The target was a bacterial JAB domain-containing protein: MKDLFDYYEGEQERCGLIIDGAIFETPNVHPDPKEGFEIDAADVVRYIDQIEGIWHTHPGASSVLSGADKAYMEMWPDVSHFIVGLEGITEYKVENGVVLDANHIPR

The starting binder was a nanobody: QVQLVESGGGLVQPGGSLRLSCAASGSVSNILLMGWYRQAPGEQRESVASMTDDGIARYADSVKGRFTISRDNAKNTVALQMNSLKPEDTAVYYCHALQKPGYLLPYYWGQGTQVTVSS

Here is the predicted structure of the unmutated complex.
């Protein structure tokens, strides 16, 4: 997933899916895209059975999850979650309802 | 918050039929997709069938022609009619739903119902 670093650009959060091992960017439809992300519902519906992961970027910040990120991940327990930050990429997983650091890729 | 409750699982002989049902309760506005996954022991979970709120159905290749999904949007229920059942259909069947109450996309899962196809 090192290629997620290519998406670390601009001042707004970028987001998307991992489908069949590939990075798929989706529009960030959050009403305040500098402060959060939302994946377009049409893309989620279209790819629902193929989603392996969900990713987003933290412009100007670390790959540490926020409280909002944690709440989002808890609603999607069966996929990998990736946050791209200044220092690297952190992968999170949900095990028994608990969000855990699963991997880290330094920049 | 949405809760999903499955019913209709059981034991059936090969060639038989079962009908699964799932009811959504709680804050049930704007449920975009409802459907079914299944998981057999030692296997990865797999999609079985799903239906959008405007009635577009999808099926796994392994169940096409044998299973039919239907949805009652007024009652927020989804059903799966399973005909010509085979031993390989044995699994725990999970209801799932995607909701859009605002800009979030919460994704919900039921507790599962066991389907066993055995002589």
């Amino acid at each position: 997933m090192k290629d997620l670093f290519d998406y670390y650009e601009g001042e707004q959060e970028r987001c998307g899916l991992i489908i069949d091992g590939a990075i798929f960017e989706t529009p960030n439809v959050h009403p305040d895209p500098k402060e959060g992300f939302e994946i377009d519902a049409a893309d989620v519906v279209r790819y629902i059975d193929q989603i392996e992961g969900i990713w987003h970027t933290h412009p100007g910040a670390s790959s540490v999850l926020s409280g909002a990120d944690k709440a989002y991940m808890e609603m999607w327990p069966d996929v990998s979650h990736f946050i791209v930050g200044l220092e690297g990429i952190t992968e999170y997983k949900v095990e028994n309802g608990v969000v855990l650091d699963a991997n880290h890729i330094p920049r | 918050q949405v809760q999903l409750v499955e019913s209709g699982g059981g034991l059936v002989q090969p060639g038989g039929s079962l009908r699964l049902s799932c009811a959504a309760s709680g804050s049930v506005s704007n449920i975009l997709l409802m459907g079914w996954y299944r998981q057999a022991p030692g296997e990865q979970r797999e999609s079985v069938a799903s239906m959008t709120d405007d009635g577009i159905a999808r099926y796994a290749d392994s169940v096409k022609g044998r299973f039919t999904i239907s949805r009652d949007n007024a009652k927020n229920t989804v059903a799966l009619q399973m005909n010509s059942l085979k031993p390989e259909d044995t699994a725990v069947y999970y209801c799932h739903a995607l909701q859009k109450p605002g800009y979030l996309l919460p994704y919900y899962w039921g507790q599962g119902t066991q389907v066993t196809v055995s002589s």

Residues are numbered sequentially along each chain, not by an antibody scheme. The site combined a largely nonpolar surface on the target (Ala41, Val44, Val45, Ile48, Met75 and Trp76) with charged residues, among them Glu38, Arg46 and Asp49. The nanobody's CDR3 loop covered much of it, helped by CDR1, CDR2 and the framework. All structures and binding changes described here were predicted by computation, not observed in experiments. Each candidate was made from, and compared with, the best design up to that point, called the working design.

The first replacement was R58L, in CDR2. The binder's Arg58 had hydrogen-bonded to the backbone of target Val45 and Arg46 and rested against Arg46. The candidate was predicted to bind much more weakly, and its position on the target became uncertain. A leucine side chain cannot donate hydrogen bonds, so a polar anchor had probably been lost.

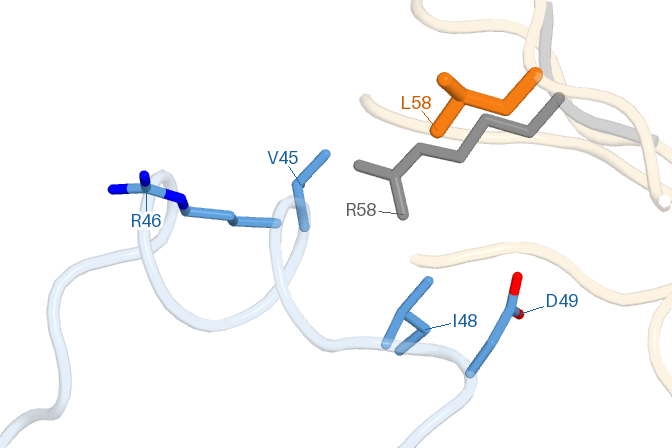
R58L is shown near target Val45, Arg46, Ile48 and Asp49, with the old side chain gray, the new one orange and target residues blue. Only one of the repeated predictions is pictured each time, with dashes for its possible hydrogen bonds; the text follows the consensus of the predictions, so the two can differ.

L105T and Y107T were made together in CDR3. Leu105 had packed against target Ala41 and Val44, with a backbone hydrogen bond to Trp76, while Tyr107 lay against Ile48 and Trp76. Predicted binding was far weaker, with no reliable binding geometry. Short, polar threonines might have left this surface poorly covered, but neither replacement could be blamed individually.

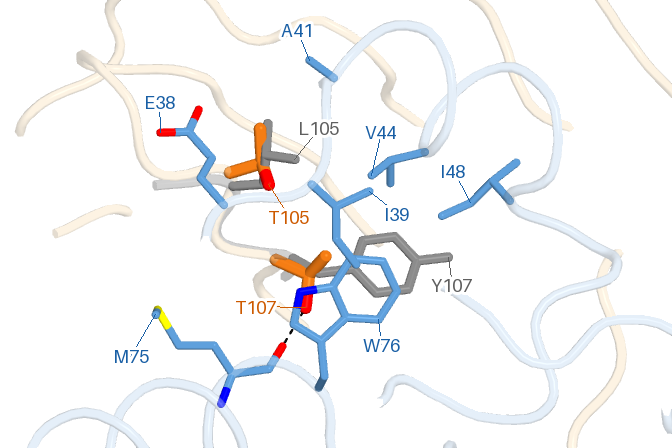
L105T and Y107T are shown with target residues including Ala41, Val44, Ile48 and Trp76.

L105W put a large aromatic ring in place of the leucine that met target Ala41 and Val44. This candidate was predicted to bind much more weakly and could not be placed with confidence. Tryptophan is also hydrophobic, so the likely difficulty was fitting its rigid bulk into a space suited to leucine.

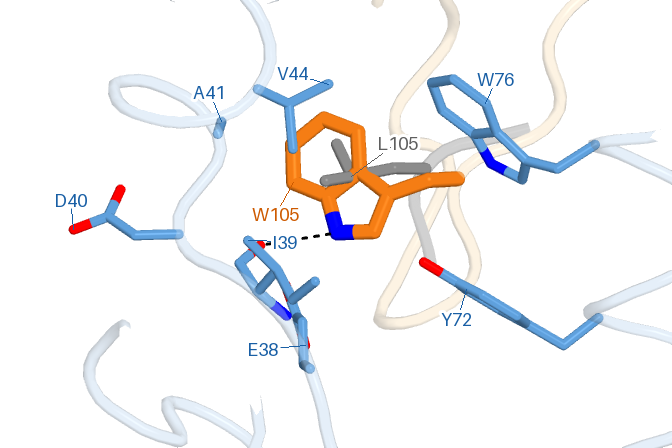
L105W is shown among target residues including Ala41, Val44, Tyr72 and Trp76.

G102Y added a side chain to a CDR3 glycine that had only grazed target Glu38. Binding was predicted to be weaker, and no dependable complex emerged. So marginal a contact explained little. Glycine can adopt backbone angles that other residues resist, and the loop may have needed that freedom.

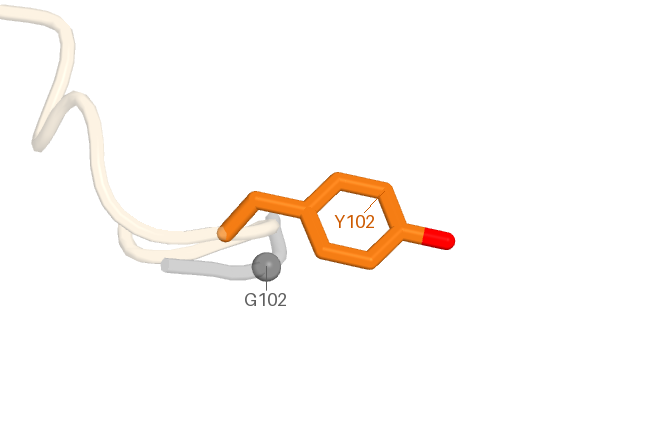
G102Y is shown with no target residue close enough to be drawn.

The next candidate combined L98I and Y107L in CDR3. Leu98 had touched target Val44 and Trp76, and Tyr107 had touched Ile48 and Trp76. The pair was predicted to bind far more weakly, leaving the arrangement of the complex in doubt. Both new residues were hydrophobic, which suggested a problem of shape, though this candidate could not show where.

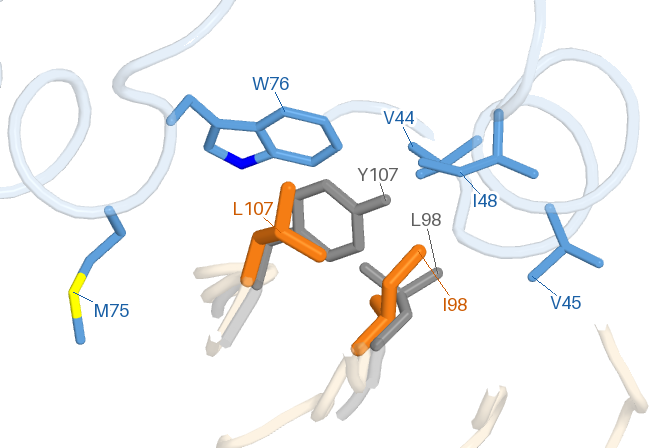
L98I and Y107L are shown beside target Val44, Val45, Ile48, Met75 and Trp76.

Y107L was then made alone, removing the ring that lay on target Ile48 and Trp76. Predicted binding was essentially unchanged, and the starting sequence remained the working design. Leu107 lost Ile48 but kept Trp76 and formed a backbone-to-backbone hydrogen bond with Met75, while binder Leu104 came against target Tyr72. These gains may have offset the loss. The result implicated L98I, alone or in combination, in the previous decline, perhaps because isoleucine branches closer to the backbone than leucine.

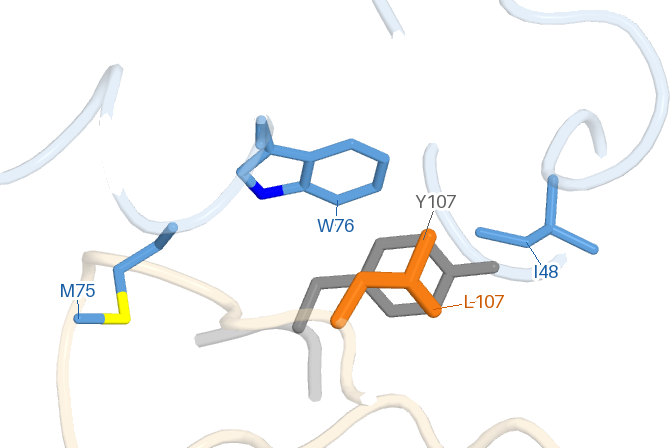
Y107L is shown beside target Ile48, Met75 and Trp76.

S50P, in CDR2, was paired with Y107K. Ser50 had only brushed target Asp49, whereas Tyr107 sat against Ile48 and Trp76. The candidate was predicted to bind more weakly and had no trustworthy placement. Proline might have distorted the backbone, or lysine's charge might have suited the nonpolar surface poorly; the two effects were not separated.

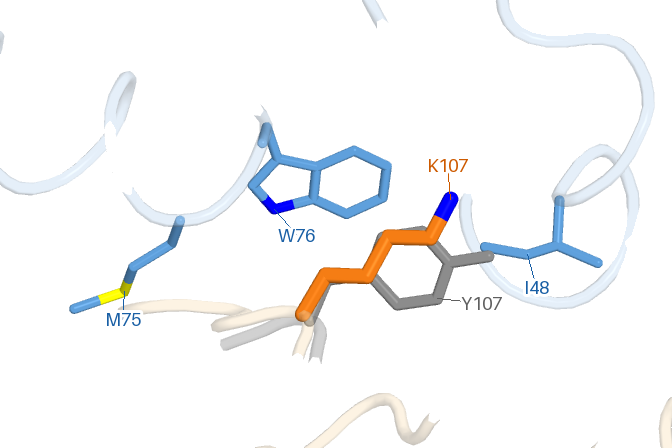
Y107K is shown beside target Ile48, Met75 and Trp76.

I56D introduced a negative charge at a CDR2 position with no lasting target contact. This candidate was predicted to bind more tightly and became the working design. Asp56 made no lasting contact either, and binder Leu33 lost its packing against target Ile48. The contacts did not account for the gain.

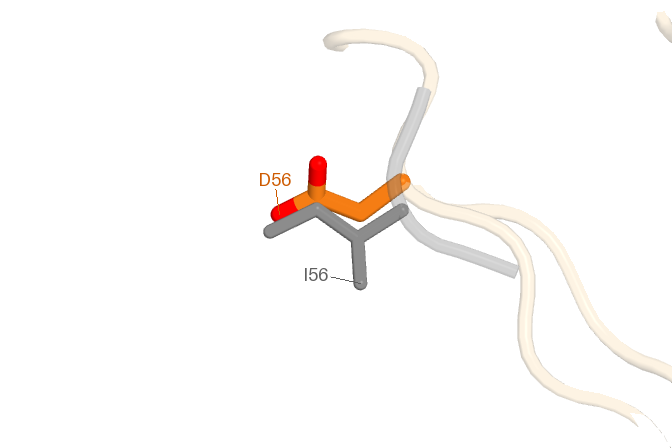
I56D is shown with no target residue within drawing range.

L98Q placed a polar amide where the binder's leucine had met target Val44 and Trp76. Much weaker binding was predicted, with no well-defined complex. Burying an amide without hydrogen-bond partners is costly. Taken with L98I, this suggested that the position needed both leucine's nonpolar character and its shape.

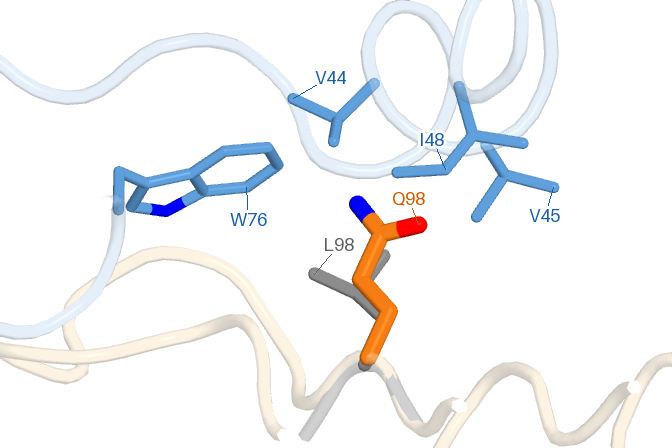
L98Q, laid onto the earlier design's pose, is shown near target Val44, Val45, Ile48 and Trp76.

Y107V shortened the binder side chain that reached target Ile48 and Trp76. The candidate was predicted to bind far more weakly, and its orientation was unresolved. Since leucine had been tolerated, losing the ring was an unlikely cause. Valine, which is short and branches at the β-carbon like threonine, may have fallen short of Trp76 or strained the backbone.

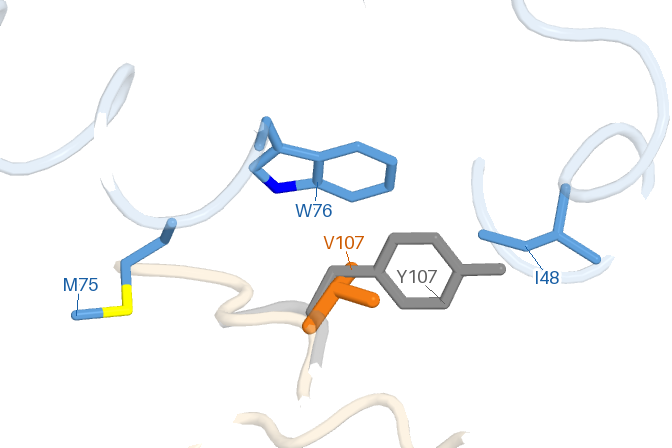
Y107V is shown beside target Ile48, Met75 and Trp76.

Y107Q exchanged the same tyrosine, on target Ile48 and Trp76, for a flexible, uncharged polar residue. Tighter binding was predicted, and the replacement joined I56D in the working design. Gln107 retained only the Trp76 contact. Elsewhere, binder Leu33 regained target Ile48 and Leu104 met Tyr72, while Leu98 lost Val44 and Tyr103 lost His30. Glutamine, like leucine, plausibly reached Trp76 while letting the loop resettle, although the contacts did not show why it did better than leucine.

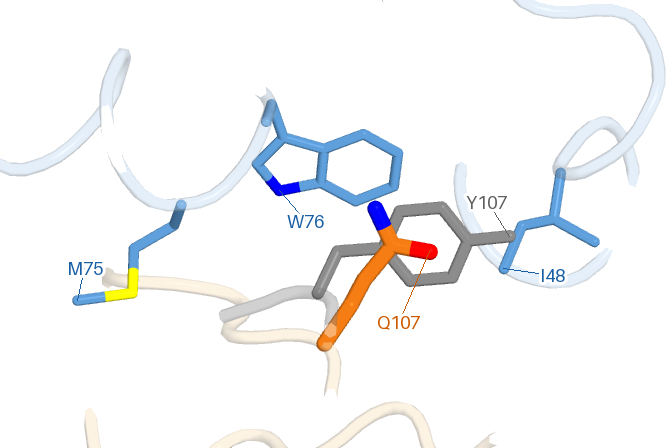
Y107Q is shown beside target Ile48, Met75 and Trp76.

Y103I changed a CDR3 tyrosine that at this stage rested on target Glu38. The candidate was predicted to bind about as tightly as before and was not retained. Ile103 packed against His30, Pro31 and Glu38. This loop surface apparently accepted either aromatic or aliphatic bulk, and broader contact did not ensure a gain.

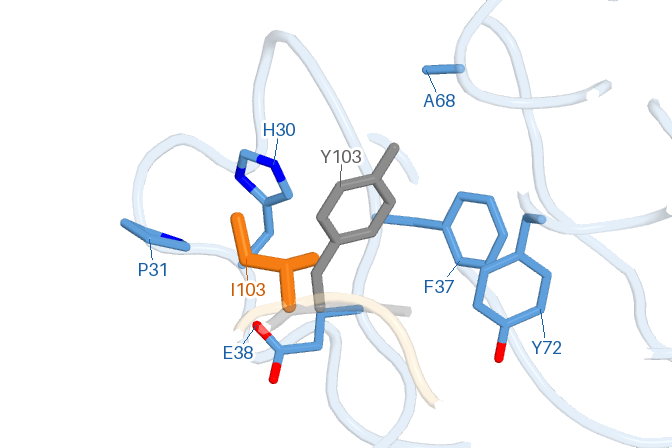
Y103I is shown with target residues including His30, Pro31 and Glu38.

V28T added a hydroxyl in CDR1, where valine had made no consistent contact with the target. Predicted binding hardly changed, and the working design kept its valine. Thr28 also stayed clear of the target, so this swap between similarly shaped residues probably left the interface undisturbed.

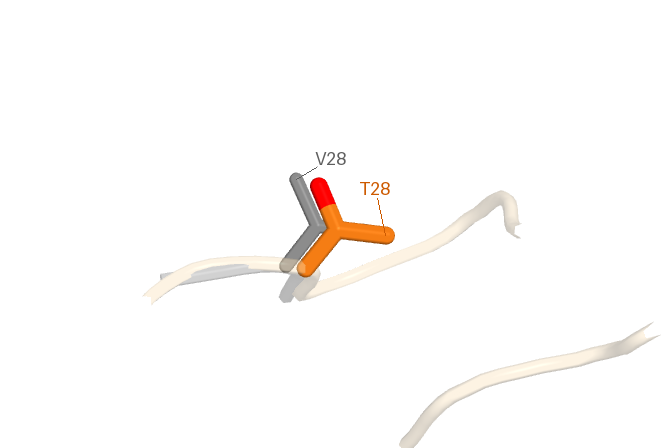
V28T is shown with no target residue near enough to appear.

P101V and L104F were introduced together in CDR3. Pro101 had no persistent target contact, and Leu104 touched Tyr72. The candidate was predicted to bind much more tightly, and both replacements entered the working design. Val101 remained out of steady contact, but Phe104 spread across target Ala71, Tyr72 and Met75. Binder Tyr103 also recovered His30, while Lys100 lost Ala41. The broad phenyl ring seemed well suited to this helical surface, but removing proline could also have altered the loop, so the credit belonged to the pair.

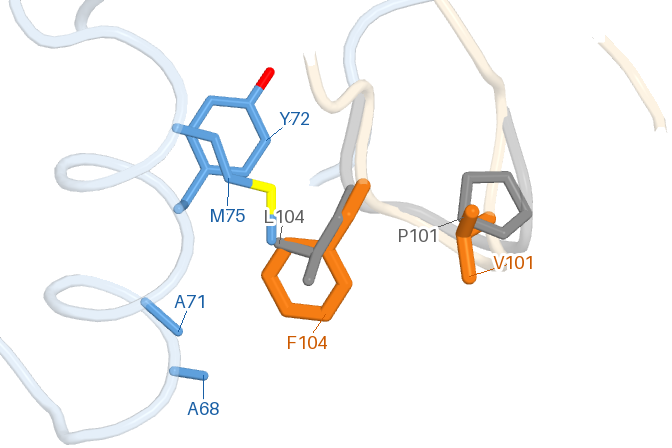
L104F, made together with P101V, is shown beside target Ala68, Ala71, Tyr72 and Met75.

L105R brought a long, charged side chain to the binder position that packed on target Ala41 and Val44 and bonded through its backbone to Trp76. Binding was predicted to be far weaker, with no convincing docked structure. Although Glu38 lay nearby, the immediate packing partners were nonpolar. As with tryptophan, the new residue probably fitted poorly where a compact hydrophobic one had sat.

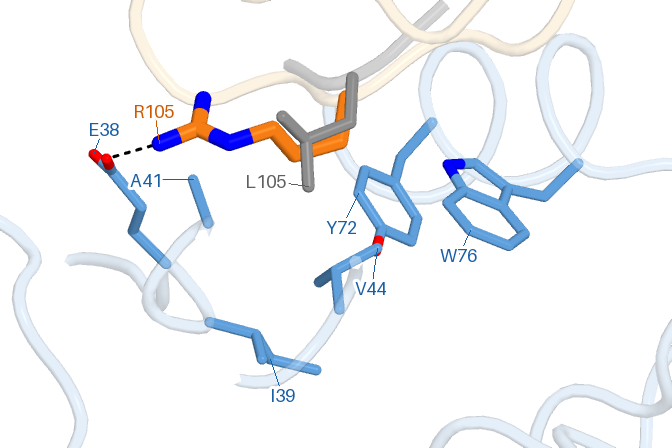
L105R is shown among target residues including Glu38, Ala41, Val44 and Trp76.

R58K kept the positive charge of the binder arginine that lay against target Arg46 and bonded to the backbone there and at Val45. Predicted binding was about the same, so the working design stood. Lys58 preserved the hydrogen bond to the Arg46 backbone but not the other contacts, and binder Leu32 lost target Val45. Set beside R58L, this suggested that a long hydrogen-bond donor was the main requirement.

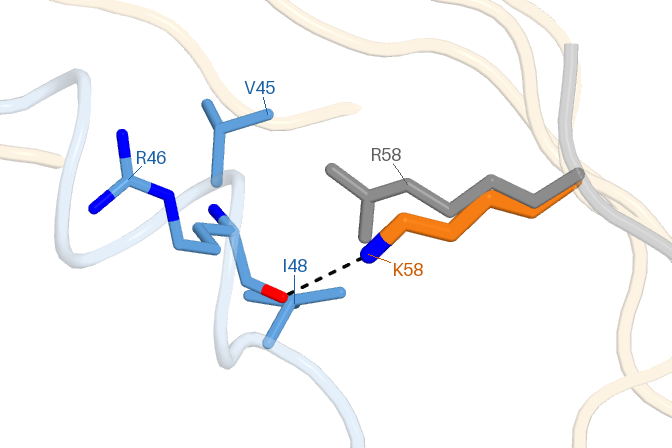
R58K is shown beside target Val45, Arg46 and Ile48.

The best design overall carried I56D, P101V, L104F and Y107Q. It had a confidently modelled interface and was predicted to bind much more tightly than the starting nanobody.

Its sequence was: QVQLVESGGGLVQPGGSLRLSCAASGSVSNILLMGWYRQAPGEQRESVASMTDDGDARYADSVKGRFTISRDNAKNTVALQMNSLKPEDTAVYYCHALQKVGYFLPQYWGQGTQVTVSS

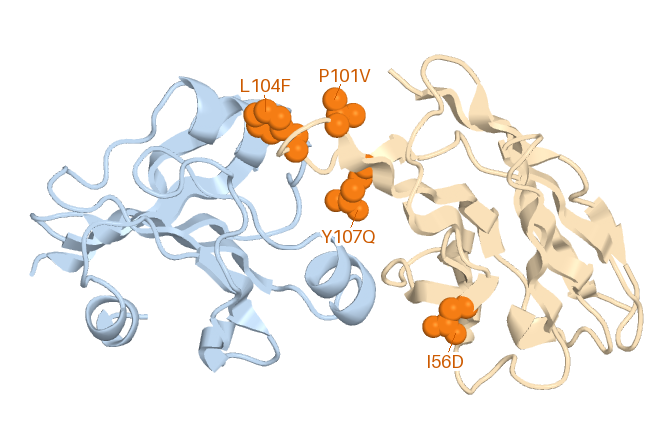
The whole final complex is shown with the target pale blue, the binder pale orange and the side chains that differ from the start as orange spheres.

For this target, the predictions favored a nonpolar core with polar anchors around it. In the binder, that meant leucine at 98 against target Trp76, leucine at 105 against Ala41 and Val44, and glutamine at 107 on Trp76. They also favored phenylalanine at 104 over Ala71, Tyr72 and Met75, together with valine at 101, and aspartate at 56 for reasons the contacts left open. Position 58 appeared to need arginine or lysine to reach the target's Arg46 backbone, while 103 accepted tyrosine or isoleucine. The Lys100 salt bridge to target Glu38 and the hydrogen bonds from Tyr37 and Ser47 to target Asp49 persisted, although these positions were never varied. The predictions argued against leucine at 58, a polar or β-branched residue at 98, tyrosine in place of Gly102, extra bulk or charge at 105, and a short β-branched side chain at 107.